Mutating a minibinder against a Halobacillus acetyltransferase

The starting design is a 90-residue minibinder that rests its third and fourth helices against the target, a RimJ/RimL family protein N-acetyltransferase from Halobacillus.

Target sequence: MIRMAEVCDASDYRDLIENLEAESDFLLFGKGERKSTIEQVEGLIQKVEKEENSTIFLSELNGEVIGHVTVFGGGAPRILHTASVITGVLKEFHGQGSAKELFLRLFEWAEEKGVIRLELTVMVHNERAVHFYEGMGFEKEGVKRQSLIVSGRPVDEYVMAKILV

Starting design: MTKEEMIEKAGKALAESLKSENTKEEQARIEAEVRAFAEANGYTPNEFDFLMFQVKEIYAEEAYKMGLEEPAEKADKEANAYLKHLLFGR

Predicted structure:
Amino acid sequence: MIRMAEVCDASDYRDLIENLEAESDFLLFGKGERKSTIEQVEGLIQKVEKEENSTIFLSELNGEVIGHVTVFGGGAPRILHTASVITGVLKEFHGQGSAKELFLRLFEWAEEKGVIRLELTVMVHNERAVHFYEGMGFEKEGVKRQSLIVSGRPVDEYVMAKILV
Amino acid sequence: MTKEEMIEKAGKALAESLKSENTKEEQARIEAEVRAFAEANGYTPNEFDFLMFQVKEIYAEEAYKMGLEEPAEKADKEANAYLKHLLFGR
């Protein structure tokens, strides 16, 4: 089930982010590198609720929050039609269509809100994610060379975007 | 001075600076004061990001009360950027 996050979801959302970081080398933060408080996460949820071009979608299975799409809309008049997207689904629940459901709901919401350009970055060696985004209609626009250091090594990222018409 | 007092003082000062001919210089000074407060109190990067978020929220609120819609909207988006950076490093 896909639903918008509410402030009362702050604890579950924070736990999801921490669990994703603990199991993946494809996020900016690794296990335990950054700890947010529930108050800080509540602040984010409240902020995106107030903005027309920002939101958080949660994927829930059997009462558990297992995935998210977090959308940060552009912050100036000339880029209000854009949004950057961060997503993750817990590894245990991969292969069940949860990420696709999240993105289909995101596209519906973006059309309703007048968000035309969705953009993201992804580590170039994250082949599963790259193929998923391409399947959802995202196209590579370029490479951010050595944009990250992961486990002491530089990592390139693709910049990918989907244009909604 | 408490965290709450600094947040209120800095946010209101940022909004008041919008009336000044030297807004950029005054805002840089106010933000430097907030950073100095955070350093003096041993804030982590997350705590600093959240402090700035809270400061920018007050700034936006006060700018809206003054009828300065464009500066207020900009302050709201800056506040959002601090939360995004806090949680995702972006």
């Amino acid at each position: 089930m896909i639903r918008m996050a509410e402030v009362c979801d702050a604890s579950d959302y924070r736990d999801l982010i921490e669990n994703l970081e603990a199991e993946s080398d494809f996020l900016l933060f690794g296990k335990g590198e950054r700890k947010s408080t529930i108050e800080q996460v509540e602040g984010l949820i409240q902020k995106v609720e107030k903005e027309e071009n920002s939101t958080i979608f949660l994927s829930e299975l059997n009462g558990e929050v297992i995935g998210h799409v977090t959308v940060f809309g552009g912050g100036a008049p000339r880029i209000l039609h854009t949004a950057s997207v961060i997503t993750g689904v817990l590894k245990e629940f991969h292969g069940q269509g949860s990420a696709k459901e999240l993105f289909l709901r995101l596209f519906e919401w973006a059309e309703e809100k007048g968000v035309i350009r969705l953009e993201l970055t992804v580590m170039v060696h994250n082949e599963r994610a790259v193929h998923f985004y391409e399947g959802m209609g995202f196209e590579k626009e370029g490479v951010k060379r050595q944009s990250l250091i992961v486990s002491g090594r530089p990592v390139d990222e693709y910049v990918m975007a989907k244009i909604l018409v | 001075m408490t965290k709450e007092e600094m947040i209120e003082k800095a946010g209101k000062a940022l909004a008041e600076s919008l009336k000044s001919e030297n807004t950029k210089e005054e805002q840089a000074r106010i933000e430097a004061e907030v950073r100095a407060f955070a350093e003096a109190n041993g804030y982590t990067p997350n705590e600093f990001d959240f402090l700035m978020f809270q400061v920018k929220e007050i700034y936006a609120e006060e700018a809206y009360k003054m009828g300065l819609e464009e500066p207020a909207e900009k302050a709201d988006k800056e506040a959002n950027a601090y939360l995004k950076h806090l949680l995702f490093g972006r």

The binder's helix 3 lies along target Arg34, Glu39 and Gln40. Helix 4 runs past target Leu44, Lys47 and Glu51 to a sheet, where the binder's terminal Arg90 pairs with target Glu157. All structures and outcomes here are computed, and none has been confirmed by experiment. Each design is made from the best so far, called the parent.

In binder helix 4, Ala79 has no steady target contact, while the His85 backbone hydrogen-bonds to target Arg34. Is it true that Ala79Arg/His85Lys weakens predicted binding? It is, and the parent stays. No reliable pose emerges, so contacts cannot show which added positive charge matters.

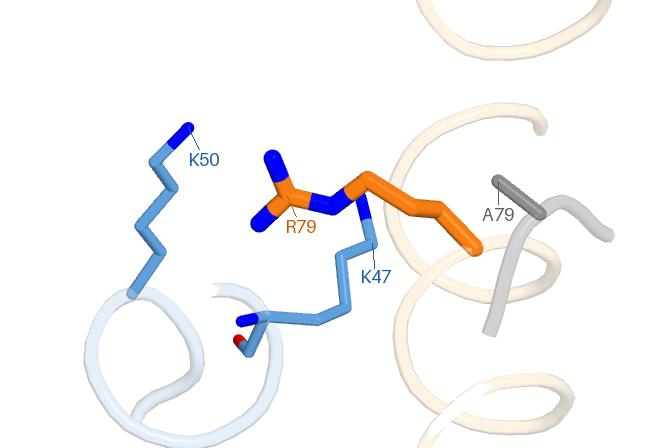
Ala79Arg, overlaid on the parent's pose near target Lys47 and Lys50, with the old side chain gray, the new orange and target residues blue. These views use one predicted model apiece and draw its polar contacts as dashes; the description keeps to bonds found in a majority of the models.

Binder Phe88, late in helix 4, nestles among target Ile17, His68, Thr70, Phe72 and Ile86. Is Phe88Trp expected to raise or lower affinity? To lower it greatly. The binder's placement becomes uncertain, perhaps because the larger ring crowds this mostly hydrophobic pocket.

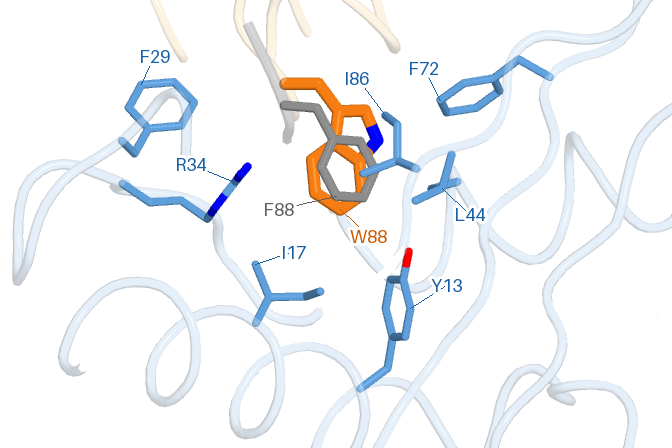
Phe88Trp among target Tyr13, Ile17, Phe72 and Ile86.

Binder Leu83, in helix 4, touches target Leu44 and Lys47. Which is predicted to bind more strongly, Leu83Ile or the parent? Leu83Ile, which becomes the parent. Ile83 keeps the Leu44 contact and binder Phe53 gains target Gly43, though binder Asp49 loses its salt bridge to target Arg34. Branching nearer the backbone may seat the helices better.

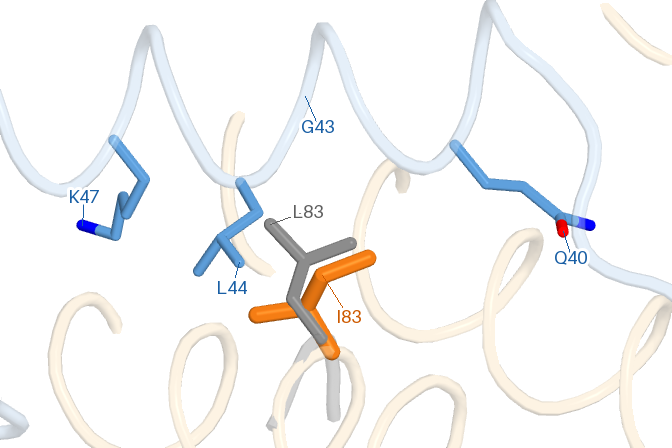
Leu83Ile beside target Gly43, Leu44 and Lys47.

Binder Phe50, in helix 3, lies against target Glu39 and Gln40. Would Phe50Met help or hurt the modelled interaction? It would hurt. Met50 keeps only Gln40, and binder Phe53 and Leu87 lose some packing. A flat ring probably covers this surface better than a flexible chain.

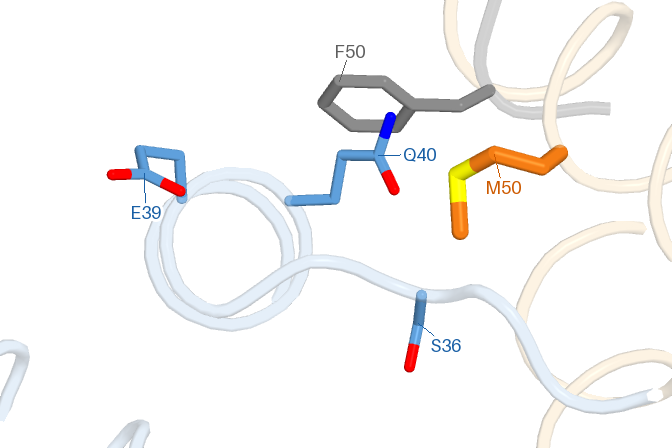
Phe50Met beside target Ser36, Glu39 and Gln40.

Binder Lys77, in helix 4, forms a salt bridge with target Glu51, hydrogen-bonds to Asn53 and touches Gly75, while binder Phe88 occupies its pocket. Is it true that Lys77Arg/Phe88Trp binds less well than the parent? As predicted, yes. Arg77 keeps only Gly75, and Trp88 reaches target Arg34 but loses Thr70. The earlier result makes tryptophan a suspect, though the lost polar contacts could also matter.

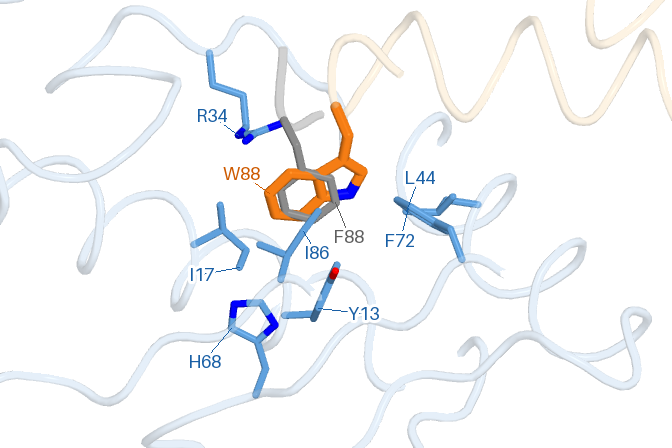
Phe88Trp among target Ile17, Arg34, His68, Phe72 and Ile86.

Gly89, in the binder's tail, just grazes target Leu28 and Phe29. Should Gly89Leu enhance or reduce affinity? A sharp reduction is expected, with no dependable pose. The tail may need glycine's small size or its freedom to bend.

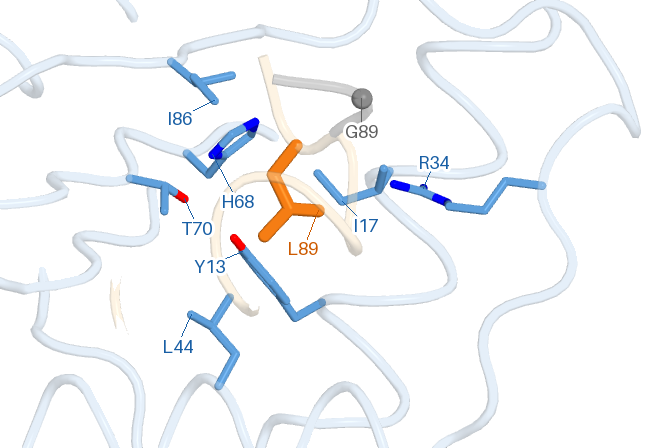
Gly89Leu, overlaid on the parent's pose, with target Tyr13, Ile17, Arg34 and His68.

Binder Phe50 covers target Glu39 and Gln40, and binder Lys77 meets target Glu51, Asn53 and Gly75. How does Phe50Ile/Lys77Gln rank against the parent? The parent is predicted to bind far more strongly. The variant has no convincing placement, and losing the ring cannot be separated from losing the charge.

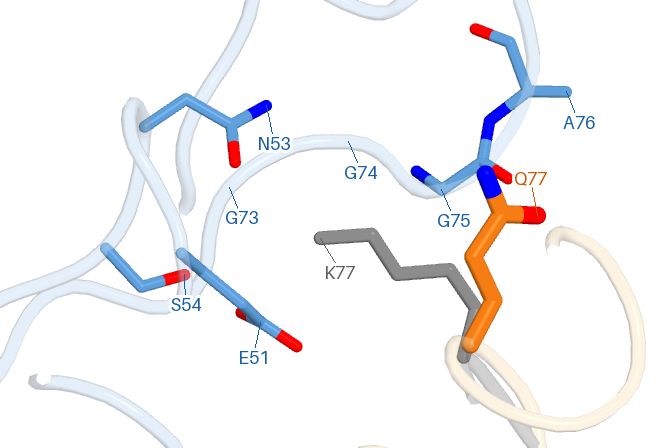
Lys77Gln, overlaid on the parent's pose, near target Glu51, Asn53 and Gly75.

Binder Leu86, in helix 4, leans on target Gln40. Would Leu86Lys help or hurt? It hurts badly in the prediction, leaving the complex unresolved. A charge may be costly where a nonpolar side chain was sheltered against the target.

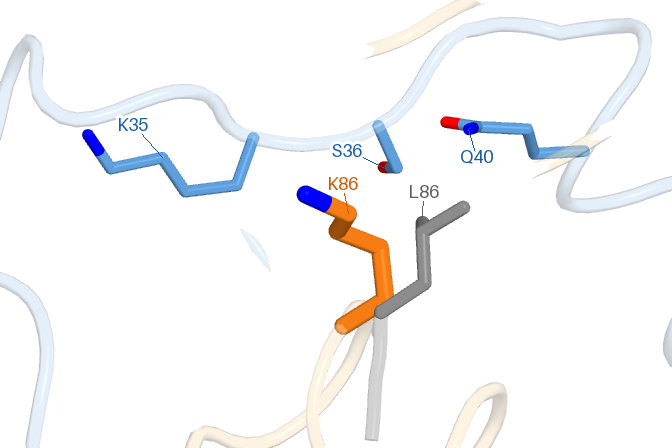
Leu86Lys near target Lys35, Ser36 and Gln40.

Binder Lys84, in helix 4, touches target Phe72 and Ile86 and hydrogen-bonds to target Ser84. Is it true that Lys84Arg weakens binding? No, predicted binding is about the same, and the parent stays. Arg84 keeps only Phe72, suggesting that the hydrogen bond is dispensable or its loss is offset elsewhere.

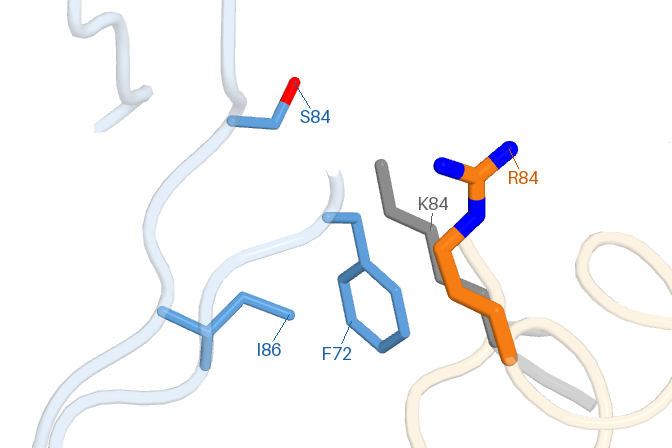
Lys84Arg beside target Phe72, Ser84 and Ile86.

In binder helix 4, Asn80 touches target Lys47 and hydrogen-bonds to Glu51, while binder Ile83 meets target Leu44. Is Asn80Tyr/Ile83Leu expected to raise or lower affinity? To lower it. Tyr80 lies on target Lys47, Val48 and Glu51 and hydrogen-bonds to Ser54. Leu83 touches target Gly43 and Leu44, but binder Phe53 loses Gly43. Undoing the helpful isoleucine may explain the drop, so tyrosine's own effect is unknown.

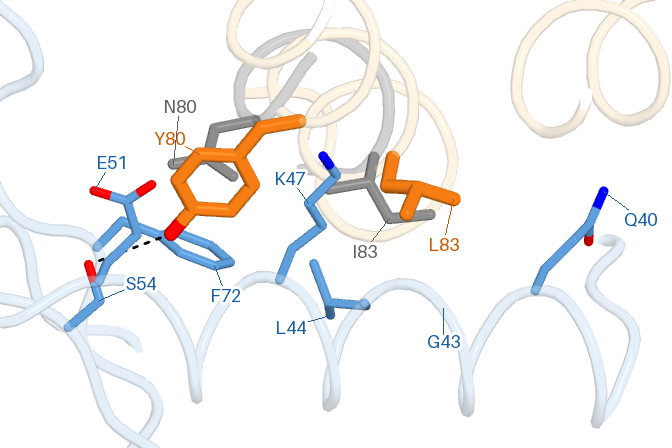
Asn80Tyr/Ile83Leu with target Gly43, Leu44, Lys47, Glu51 and Ser54.

Binder Phe50 rests on target Glu39 and Gln40, and binder Asn80 on target Lys47 and Glu51. Which binds more strongly, Phe50Tyr/Asn80Gln or the parent? The variant is predicted stronger, and both mutations are carried forward. Tyr50 keeps its packing and hydrogen-bonds to the Glu39 backbone, while Gln80 holds Glu51 and reaches target Phe72. Binder Asp49 and Glu57 gain salt bridges to target Arg34 and Lys47, respectively. The added hydroxyl, the longer amide or both could be responsible.

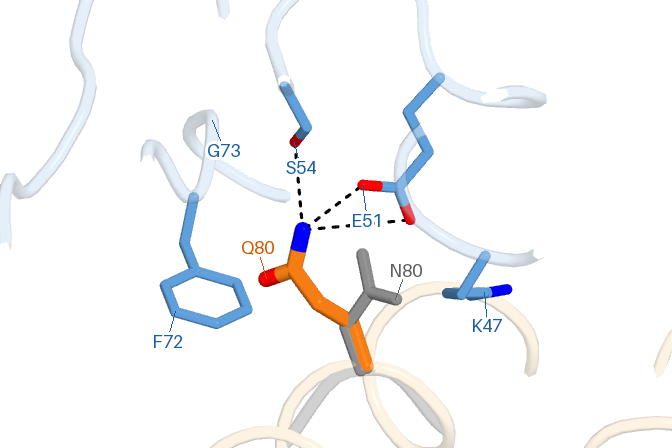
Asn80Gln near target Lys47, Glu51, Phe72 and Gly73.

In this parent, binder Lys77 touches only target Gly75. Would Lys77Tyr help or hurt the modelled interaction? It helps, and this design becomes the parent. Tyr77 spreads over target Gly74, Gly75 and Ile79. Glycines leave the loop's backbone exposed, which probably suits a flat ring.

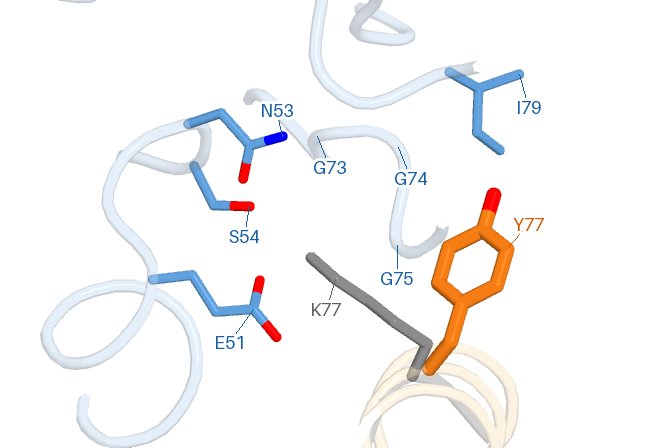
Lys77Tyr beside target Gly74, Gly75 and Ile79.

Binder Phe53, in helix 3, covers target Gly43 and Lys47. Is it true that Phe53Val falls short of the parent? Yes, predicted binding is much weaker, and no trustworthy pose remains. Valine is probably too short to fill the space over the glycine.

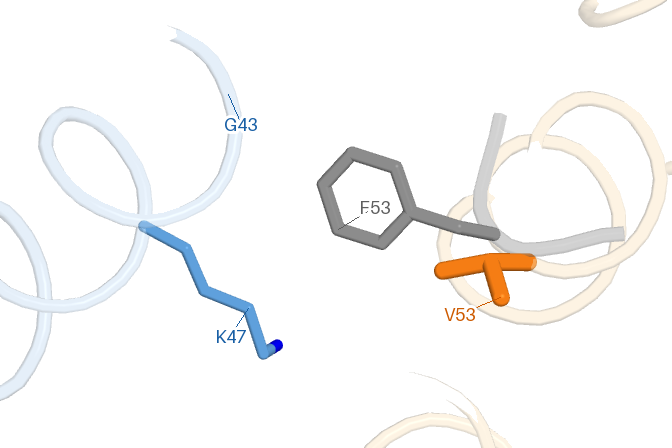
Phe53Val facing target Gly43 and Lys47.

Binder Phe88 still sits among target Ile17, His68, Thr70, Phe72 and Ile86. Should Phe88Met enhance or reduce affinity? A large reduction is expected, and the binder cannot be placed reliably. Together with the tryptophan results, this suggests that the pocket needs phenylalanine's shape as well as its hydrophobicity.

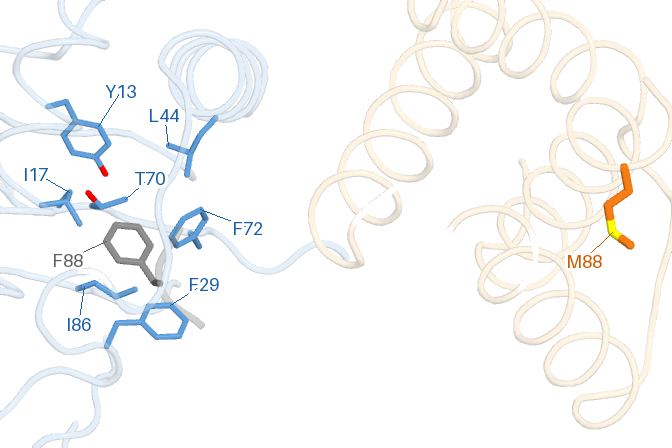
Phe88Met, overlaid on the parent's pose, among target Ile17, Thr70, Phe72 and Ile86.

Binder Asp49, in helix 3, forms a salt bridge with target Arg34. How does Asp49Ser rank against the parent? The parent has the stronger computed binding. Ser49 makes no lasting target contact, so the charge pair probably contributes, even though an earlier design improved without it.

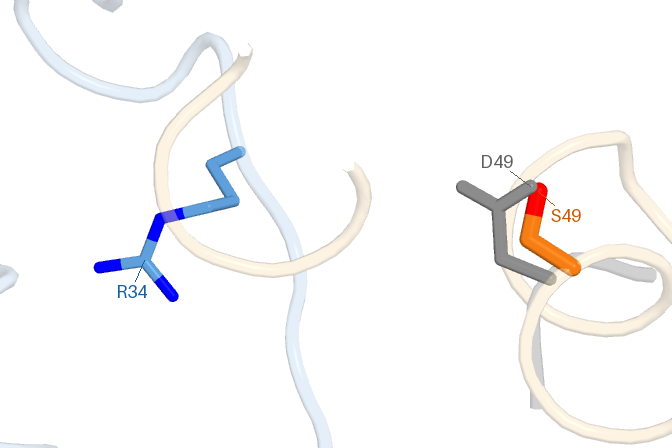
Asp49Ser near target Arg34.

Binder Tyr50 lies on target Glu39 and Gln40, and binder Ala79 only brushes target Lys47. Would Tyr50Phe/Ala79Lys help or hurt? It is predicted to hurt greatly, with no clear pose. Earlier parents accommodated Phe50, so repulsion between Lys79 and target Lys47 is a plausible cause, though it is not isolated here.

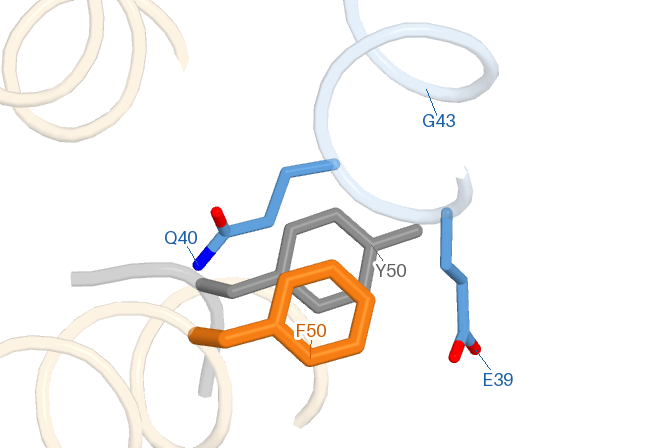
Tyr50Phe beside target Glu39, Gln40 and Gly43.

Binder Asp76, in helix 4, holds target Lys47 through a salt bridge and a backbone hydrogen bond, close to the like-charged target Glu51. Is it true that Asp76Glu weakens binding? No, the two are predicted to bind about equally, and the parent stays. Glu76 keeps the same contacts, so length seems to matter little.

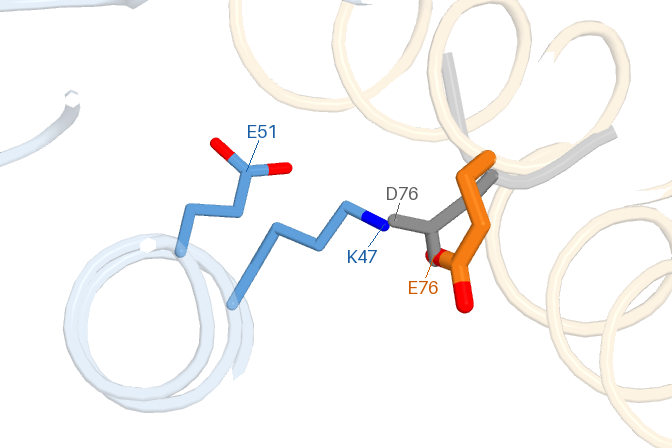
Asp76Glu near target Lys47 and Glu51.

The best design overall carries Phe50Tyr/Lys77Tyr/Asn80Gln/Leu83Ile. Its interface is confidently modelled, and it is predicted to bind far better than the start.

Final design: MTKEEMIEKAGKALAESLKSENTKEEQARIEAEVRAFAEANGYTPNEFDYLMFQVKEIYAEEAYKMGLEEPAEKADYEAQAYIKHLLFGR

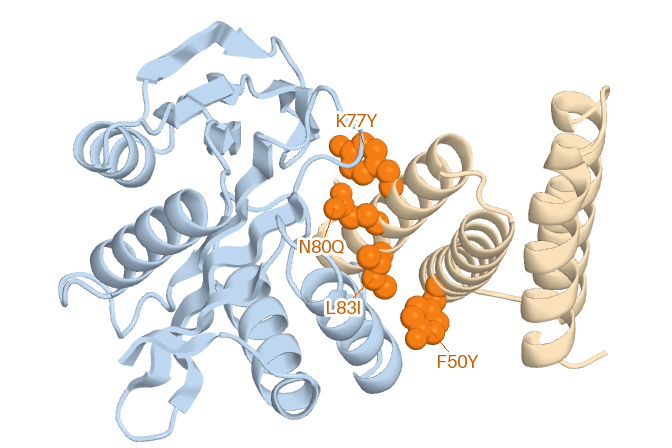
The final complex, with the target pale blue, the binder pale orange and the mutated side chains as orange spheres.

What does this target want from a binder? The predictions favor well-fitted rings: Phe88 in the pocket by target Ile17 and Phe72, Phe53 over target Gly43, Tyr77 on the target's glycine loop, and an aromatic residue at binder position 50. They also favor Ile83 against target Leu44, nonpolar Leu86 against target Gln40, and glycine at binder position 89.

Around this packing, the favored binder offers Asp49 to target Arg34, and Glu57 and either acid at position 76 to target Lys47. Its Gln80, favored together with Tyr50, bonds to target Glu51, its Arg90 pairs with target Glu157, and its position 84 accepts lysine or arginine. The predictions argue against tryptophan or methionine at binder position 88, removing the rings at 50 or 53, serine at 49, lysine at 86 and leucine at 89. Positive charge at 79 also looks unfavorable, though it appears only alongside other mutations.